Q: Which surface of the target, an S24/S26 family peptidase from Bacteroidales, does this 69-residue minibinder cover?

Target sequence: MQRVTLPNNVLLPEIIHLLKEGDTVIIKVKENSMLPFITGEHDSVVLQAANISKLTIGDIVLATLDDSRYVLHRIIAMRHGYITLMGDGNLYDKEICTEEAIAGQAIRIIKREKIIDCTAPAQRRKAAVWKALLPIRRYLLGIYKQIN

Starting binder: MKRKLYRVIFKMKNGEIPKIESKEPAVYVQYGGKSAIITPSEKYAKELLKELKEQGYDDAYIEVREVEQ

A: It covers a helix and the neighbouring strand. The target's helix presents Val10, Leu11, Glu14, Ile15 and Leu18, while its strand, from Thr24 to Lys28, pairs backbone to backbone with the binder's second strand. The structures and every effect on binding are predicted by a model, with nothing measured.

Q: In the first round, does V29A/Q30I/Y31R compromise recognition of the target?

A: No, predicted recognition improves, and this becomes the best design so far, on which the next round builds. All three changes lie in the binder's second strand. Ala29 still meets the target's Leu18, and Ile30 keeps the backbone hydrogen bond to Thr24 while adding contact with Ile26. Where Tyr31 merely rested against the target's Asp23, Arg31 forms a salt bridge with it and a hydrogen bond to the backbone of Glu21. The binder's Ile38 also reaches Leu18. A positive charge plausibly suits this acidic patch, but the changes share the credit.

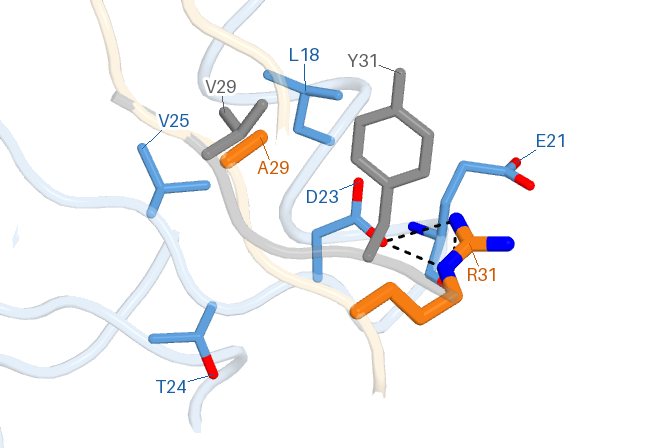
V29A and Y31R beside the target's Leu18, Glu21 and Asp23, with old side chains gray, new ones orange and target residues blue. These views use one predicted model apiece and draw its polar contacts as dashes; the discussion ignores those that don't recur across predictions.

Q: I wonder if you could help me understand the effect of Y28T on how well the binder recognises the target.

A: Predicted recognition improves, and Thr28 is carried forward. This second-strand position keeps its backbone hydrogen bond to the target's Ile26 but gives up the ring's contact with it. The contacts don't explain the gain, although threonine's branched side chain generally suits strands.

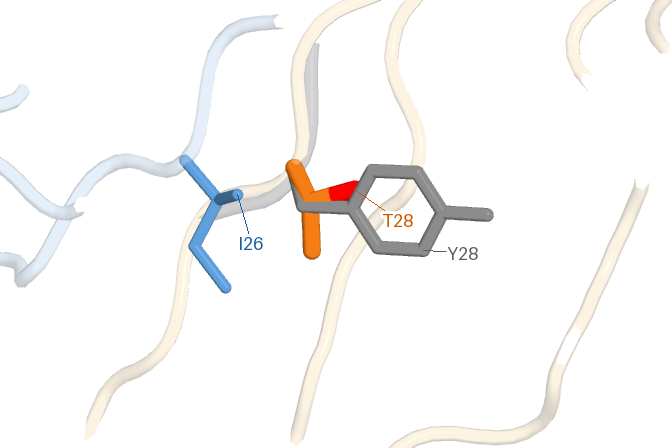
Y28T beside the target's Ile26.

Q: State whether S22E is favourable or unfavourable for binding.

A: Favourable in the prediction, so Glu22 is kept. In a binder loop, Ser22 only grazed the target's Lys28. The longer glutamate lies against it and forms a salt bridge with Lys30, so complementary charge is a likely reason. Elsewhere, the binder's Gln69 gains a hydrogen bond to the backbone of the target's Val10.

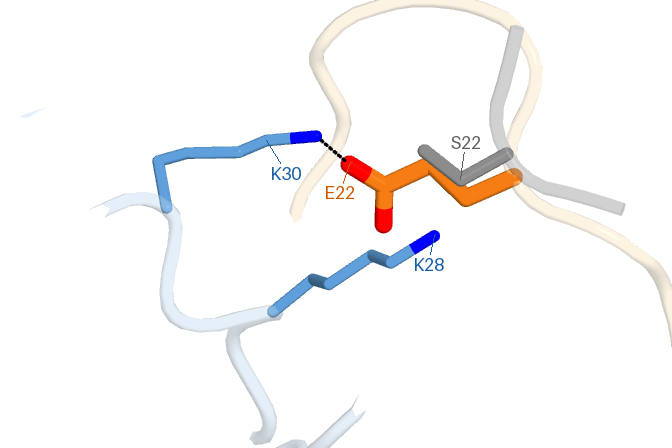
S22E beside the target's Lys28 and Lys30.

Q: Can R7Y be regarded as beneficial for engagement of the target?

A: No, it is predicted to be inconsequential, and Arg7 stays. This first-strand arginine began with a salt bridge to the target's Glu14, but now only brushes Glu14 and Leu18. Tyrosine rests against Glu14 and hydrogen-bonds to it, while the binder's Ile38 loses contact with both residues. Gain and loss may cancel.

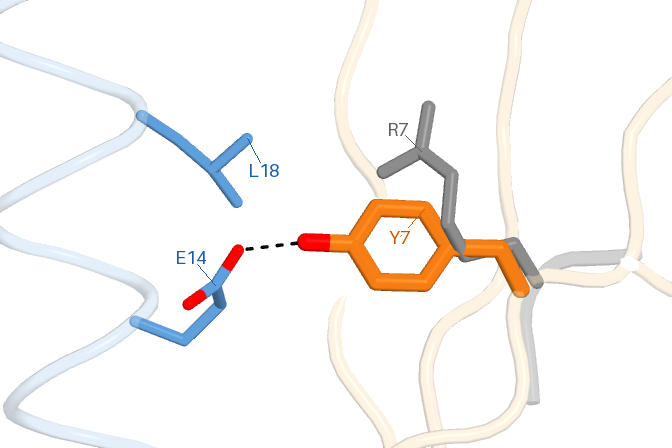
R7Y beside the target's Glu14 and Leu18.

Q: Does I38L compromise recognition of the target?

A: Yes, predicted recognition is compromised, so Ile38 stays. From the binder's third strand, isoleucine touches the target's Glu14 and Leu18, whereas leucine holds only Glu14. Since the two are equal in size, shape or strand preference probably matters. The lost contact may not be the whole reason, as it also disappears in the neutral R7Y.

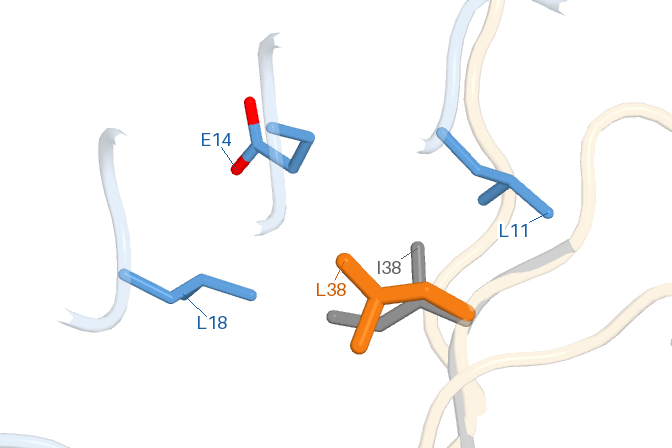
I38L beside the target's Leu11, Glu14 and Leu18.

Q: Could you help me understand the effect of R3H/E24P/V27I on recognition?

A: Predicted recognition suffers, and the set is dropped. In the binder's first strand, His3 meets the target's Val10 as arginine did. In the second, Ile27 keeps valine's contacts with the target's Leu11, Ile15 and Ile27. Loop position 24 has no lasting contact either way. Elsewhere, the binder's Arg31 gains a salt bridge to Glu21, but its Glu22 slips off Lys28 and its Ile38 leaves Glu14 and Leu18. The fit may shift, though no single change can be blamed.

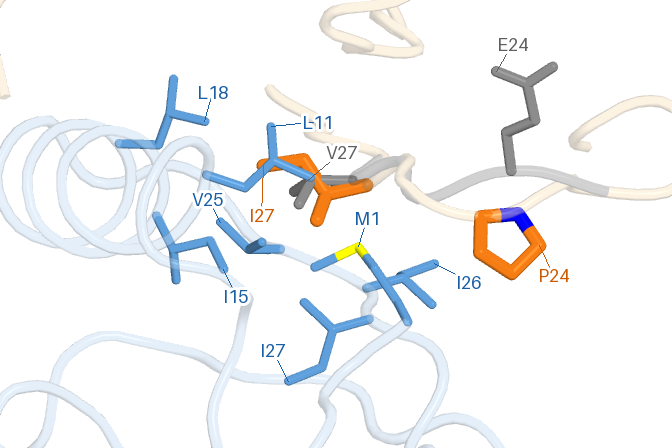
V27I and E24P, with the target's Leu11, Ile15 and Ile27.

Q: State whether E22I/R31S/I38T is favourable or unfavourable for binding.

A: Unfavourable in the prediction, so none is kept. The binder's Ile22 makes a backbone hydrogen bond to the target's Lys28 but cannot form the salt bridge with Lys30. Ser31 gives up arginine's bonds to Glu21 and Asp23, and Thr38 only skims Leu11 and Glu14. The binder's Val27 and Ile30 also lose Leu11 and Ile26 respectively, although its Arg65 gains Glu14. Losing charge pairs and nonpolar contact together probably explains the decline.

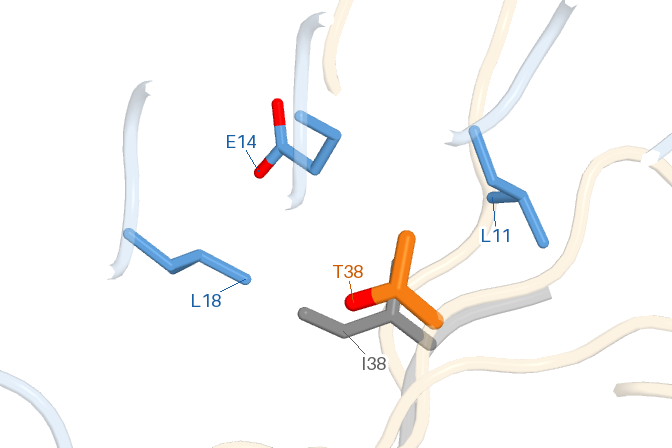
I38T beside the target's Leu11, Glu14 and Leu18.

Q: Can V27W/I30Y/I38L be regarded as beneficial for engagement?

A: No, it is predicted to be highly detrimental and is discarded. The binder has no reliable placement, so new contacts cannot be read. Its Val27 was nestled among the target's Leu11, Ile15 and Ile27, where tryptophan may be too bulky. However, Tyr30 also brings a large ring to the paired strand, and Leu38 is already unfavourable alone.

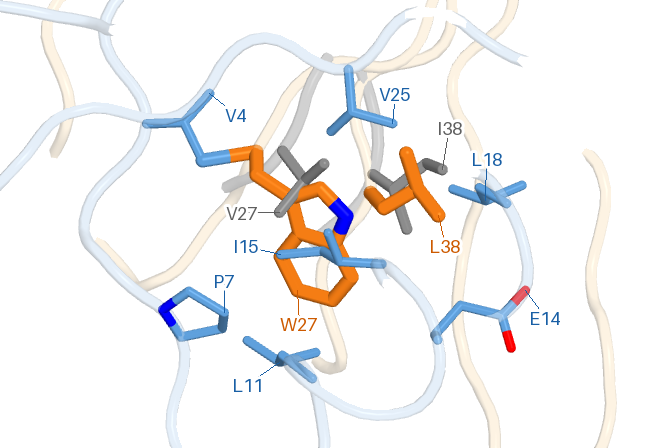
V27W and I38L, with the target's Leu11, Ile15 and Leu18.

Q: Does R3D/L5V/R65D compromise recognition?

A: Yes, predicted recognition is compromised, and the set is dropped. In the binder's first strand, Asp3 still touches the target's Val10, but the shorter Val5 loses leucine's contact with Glu14 and only grazes Val10. In the fourth strand, Asp65 loses arginine's faint contact with Glu14 and His17, and Gln69 loses its hydrogen bond. Added negative charge near the target's Glu14 may contribute, as may the shorter reach.

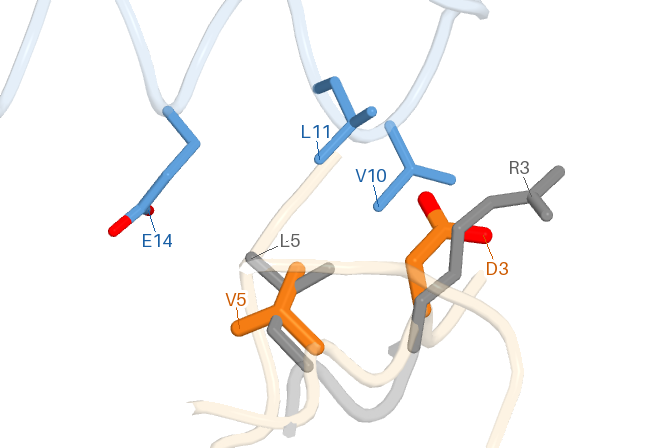
L5V and R3D, with the target's Val10, Leu11 and Glu14.

Q: I wonder what effect A26P has on how well the binder recognises the target.

A: Predicted recognition suffers greatly, so Ala26 stays. In the loop leading into the binder's second strand, alanine brushes the target's Leu11, while proline brushes Ile26 instead. The binder's Glu22 trades close contact with Lys28 for a salt bridge to it, and its Arg65 replaces Ile38 against Glu14. These small shifts hardly explain so large a loss. Proline's rigid backbone may distort the approach to the paired strand.

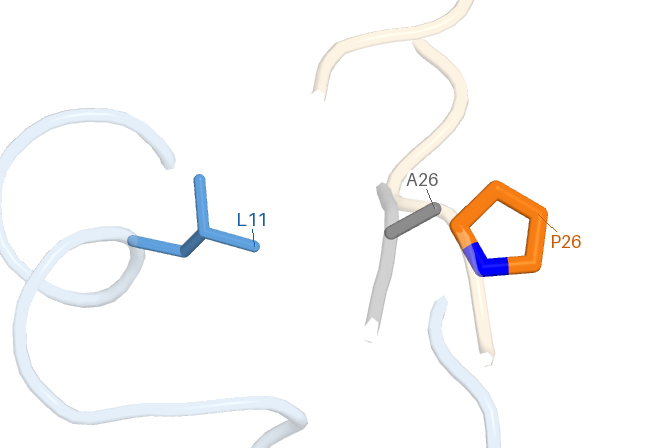
A26P beside the target's Leu11.

Q: State whether Q69S is favourable or unfavourable for binding.

A: Neither; it looks neutral in the prediction, and Gln69 stays. At the binder's last position, serine loses both the contact with the target's Val10 and the hydrogen bond to its backbone. The binder's Ile38 also leaves Glu14. These contacts seem to contribute little, perhaps because a chain end is mobile in the case of Gln69.

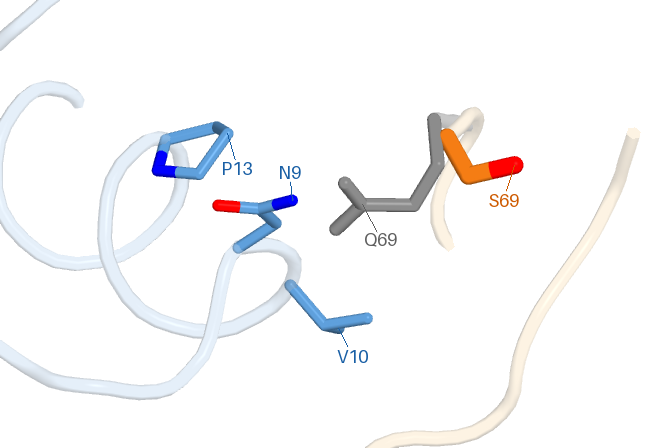
Q69S beside the target's Asn9, Val10 and Pro13.

Q: Can R65Q be regarded as beneficial for engagement?

A: No, it is predicted to be inconsequential, so Arg65 remains. The binder's arginine only skims the target's Glu14 and His17, and glutamine makes no lasting contact. There is apparently little to lose at this edge.

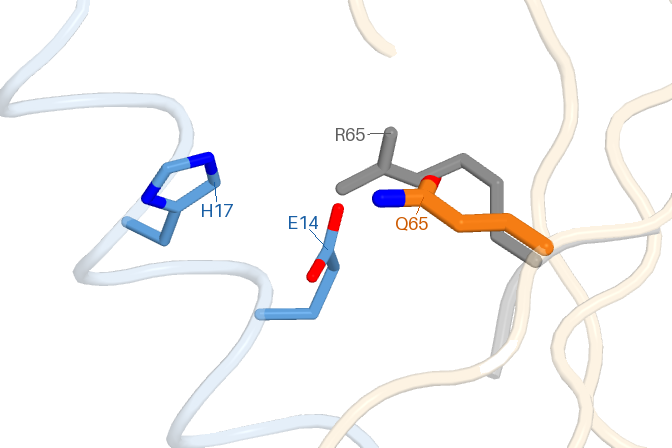
R65Q beside the target's Glu14 and His17.

Q: Does I30Q compromise recognition?

A: No, predicted recognition is essentially unaffected, and Ile30 stays. Restoring the binder's original glutamine preserves the backbone hydrogen bond to the target's Thr24. Contact with Ile26 passes to the binder's Thr28, and Ile38 leaves Glu14. This suggests the first round's gain owes more to Ala29, Arg31 or both.

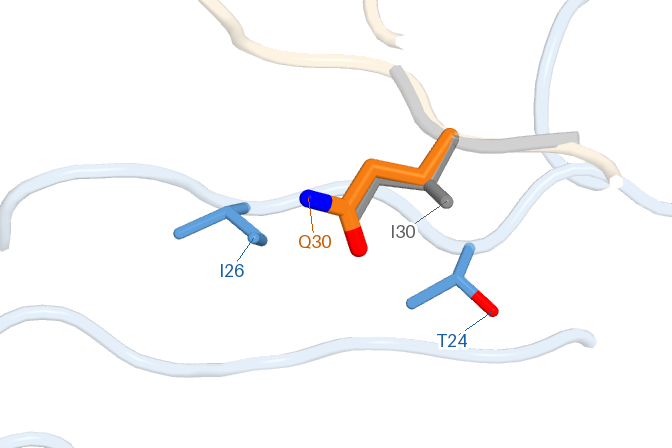
I30Q beside the target's Thr24 and Ile26.

Q: Could you help me understand the effect of L5I/R7A/R31F on recognition?

A: Predicted recognition suffers greatly, and the set is discarded. The binder's Ile5 keeps contact with the target's Glu14, but Ala7 no longer reaches the helix. Phe31 only grazes Asp23, with neither the salt bridge nor the hydrogen bond to Glu21. The binder's Thr28 gains Ile26 while its Ile38 loses Leu18. Removing two positive charges facing acidic residues is a plausible cause, though neither removal is isolated here.

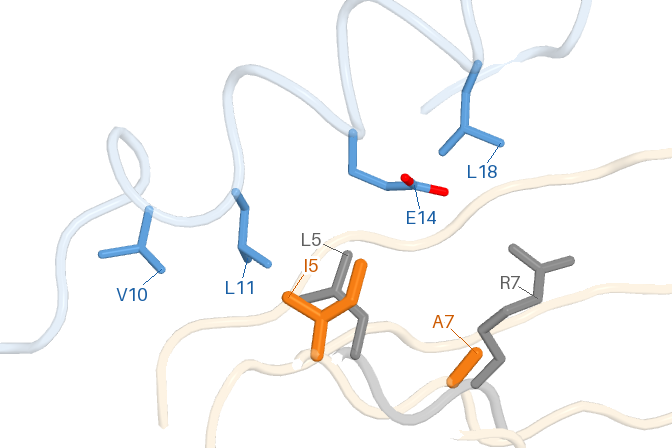
L5I and R7A, with the target's Val10, Glu14 and Leu18.

Q: State whether I30R/R65K/V67Q is favourable or unfavourable for binding.

A: Strongly unfavourable in the prediction, so none is kept. The binder's Arg30 retains the contacts with the target's Thr24 and Ile26, and Thr28 also reaches Ile26. In the fourth strand, Lys65 makes no lasting contact, Gln67 hydrogen-bonds to Glu14, which valine only brushed, and Gln69 loses its bond to Val10. The contacts don't account for a drop this large.

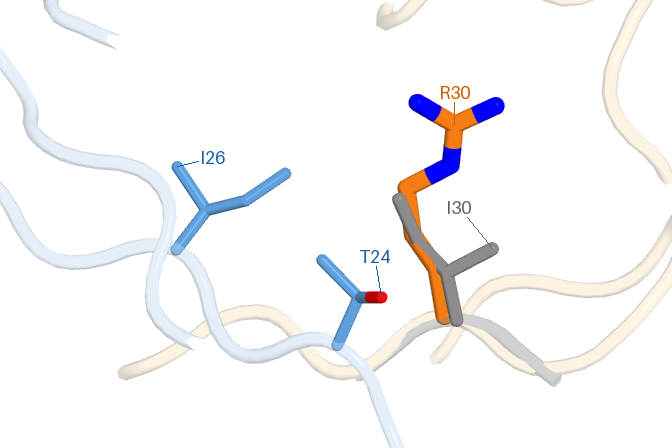
I30R beside the target's Thr24 and Ile26.

Q: Can P25L/A26D/R31N be regarded as beneficial for engagement?

A: No, it is predicted to be highly detrimental and is dropped. In the binder's loop, Leu25 exchanges proline's light touch on the target's Leu11 for contact with Asn8, and Asp26 skims Leu11 as alanine did. Asn31 hydrogen-bonds to Asp23 but loses the salt bridge and the bond to Glu21, while Thr28 gains Ile26. The lost charge pair, an altered loop or a charge beside nonpolar Leu11 could each contribute.

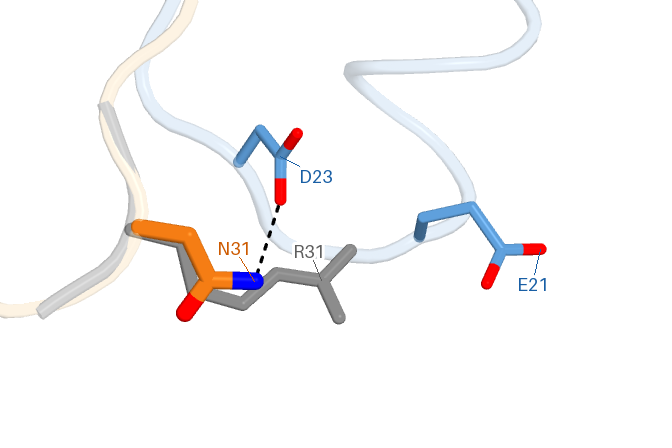
R31N beside the target's Glu21 and Asp23.

Q: Which design is best overall?

A: The third round's design, carrying S22E/Y28T/V29A/Q30I/Y31R. It is predicted to bind far better than the start, with a confidently modelled interface.

Final binder: MKRKLYRVIFKMKNGEIPKIEEKEPAVTAIRGGKSAIITPSEKYAKELLKELKEQGYDDAYIEVREVEQ

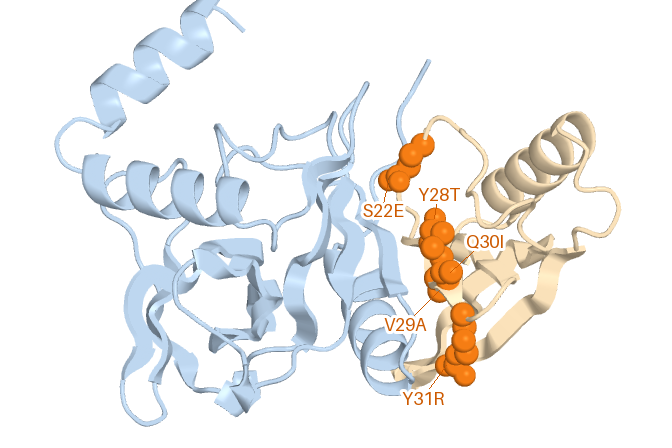
The final complex, with the target pale blue, the binder pale orange and side chains that differ from the start as orange spheres.

Q: What does this target want from a binder?

A: The predictions favour a strand whose backbone pairs with the target's Ile26 and Thr24 through binder positions 28 and 30. Threonine beats tyrosine at 28, while isoleucine and glutamine both serve at 30. Compact nonpolar side chains cover the adjoining surface: the binder's Val27 against the target's Leu11, Ile15 and Ile27, Ala29 against Leu18, and Ile38 against Glu14 and Leu18. The binder's Arg3, Leu5 and Pro40 extend that cover along the helix.

Complementary charges are favoured at either end, with the binder's Glu22 facing Lys28 and Lys30, and its Arg31 facing Glu21 and Asp23. Every design replacing Arg31 fares worse, though always with other changes present. Binder positions 7, 65 and 69 each tolerate the one substitution made alone.

The predictions argue against proline at binder position 26 and leucine at 38 and, less certainly, against bulky rings at 27 and 30 or added negative charge near the target's Glu14.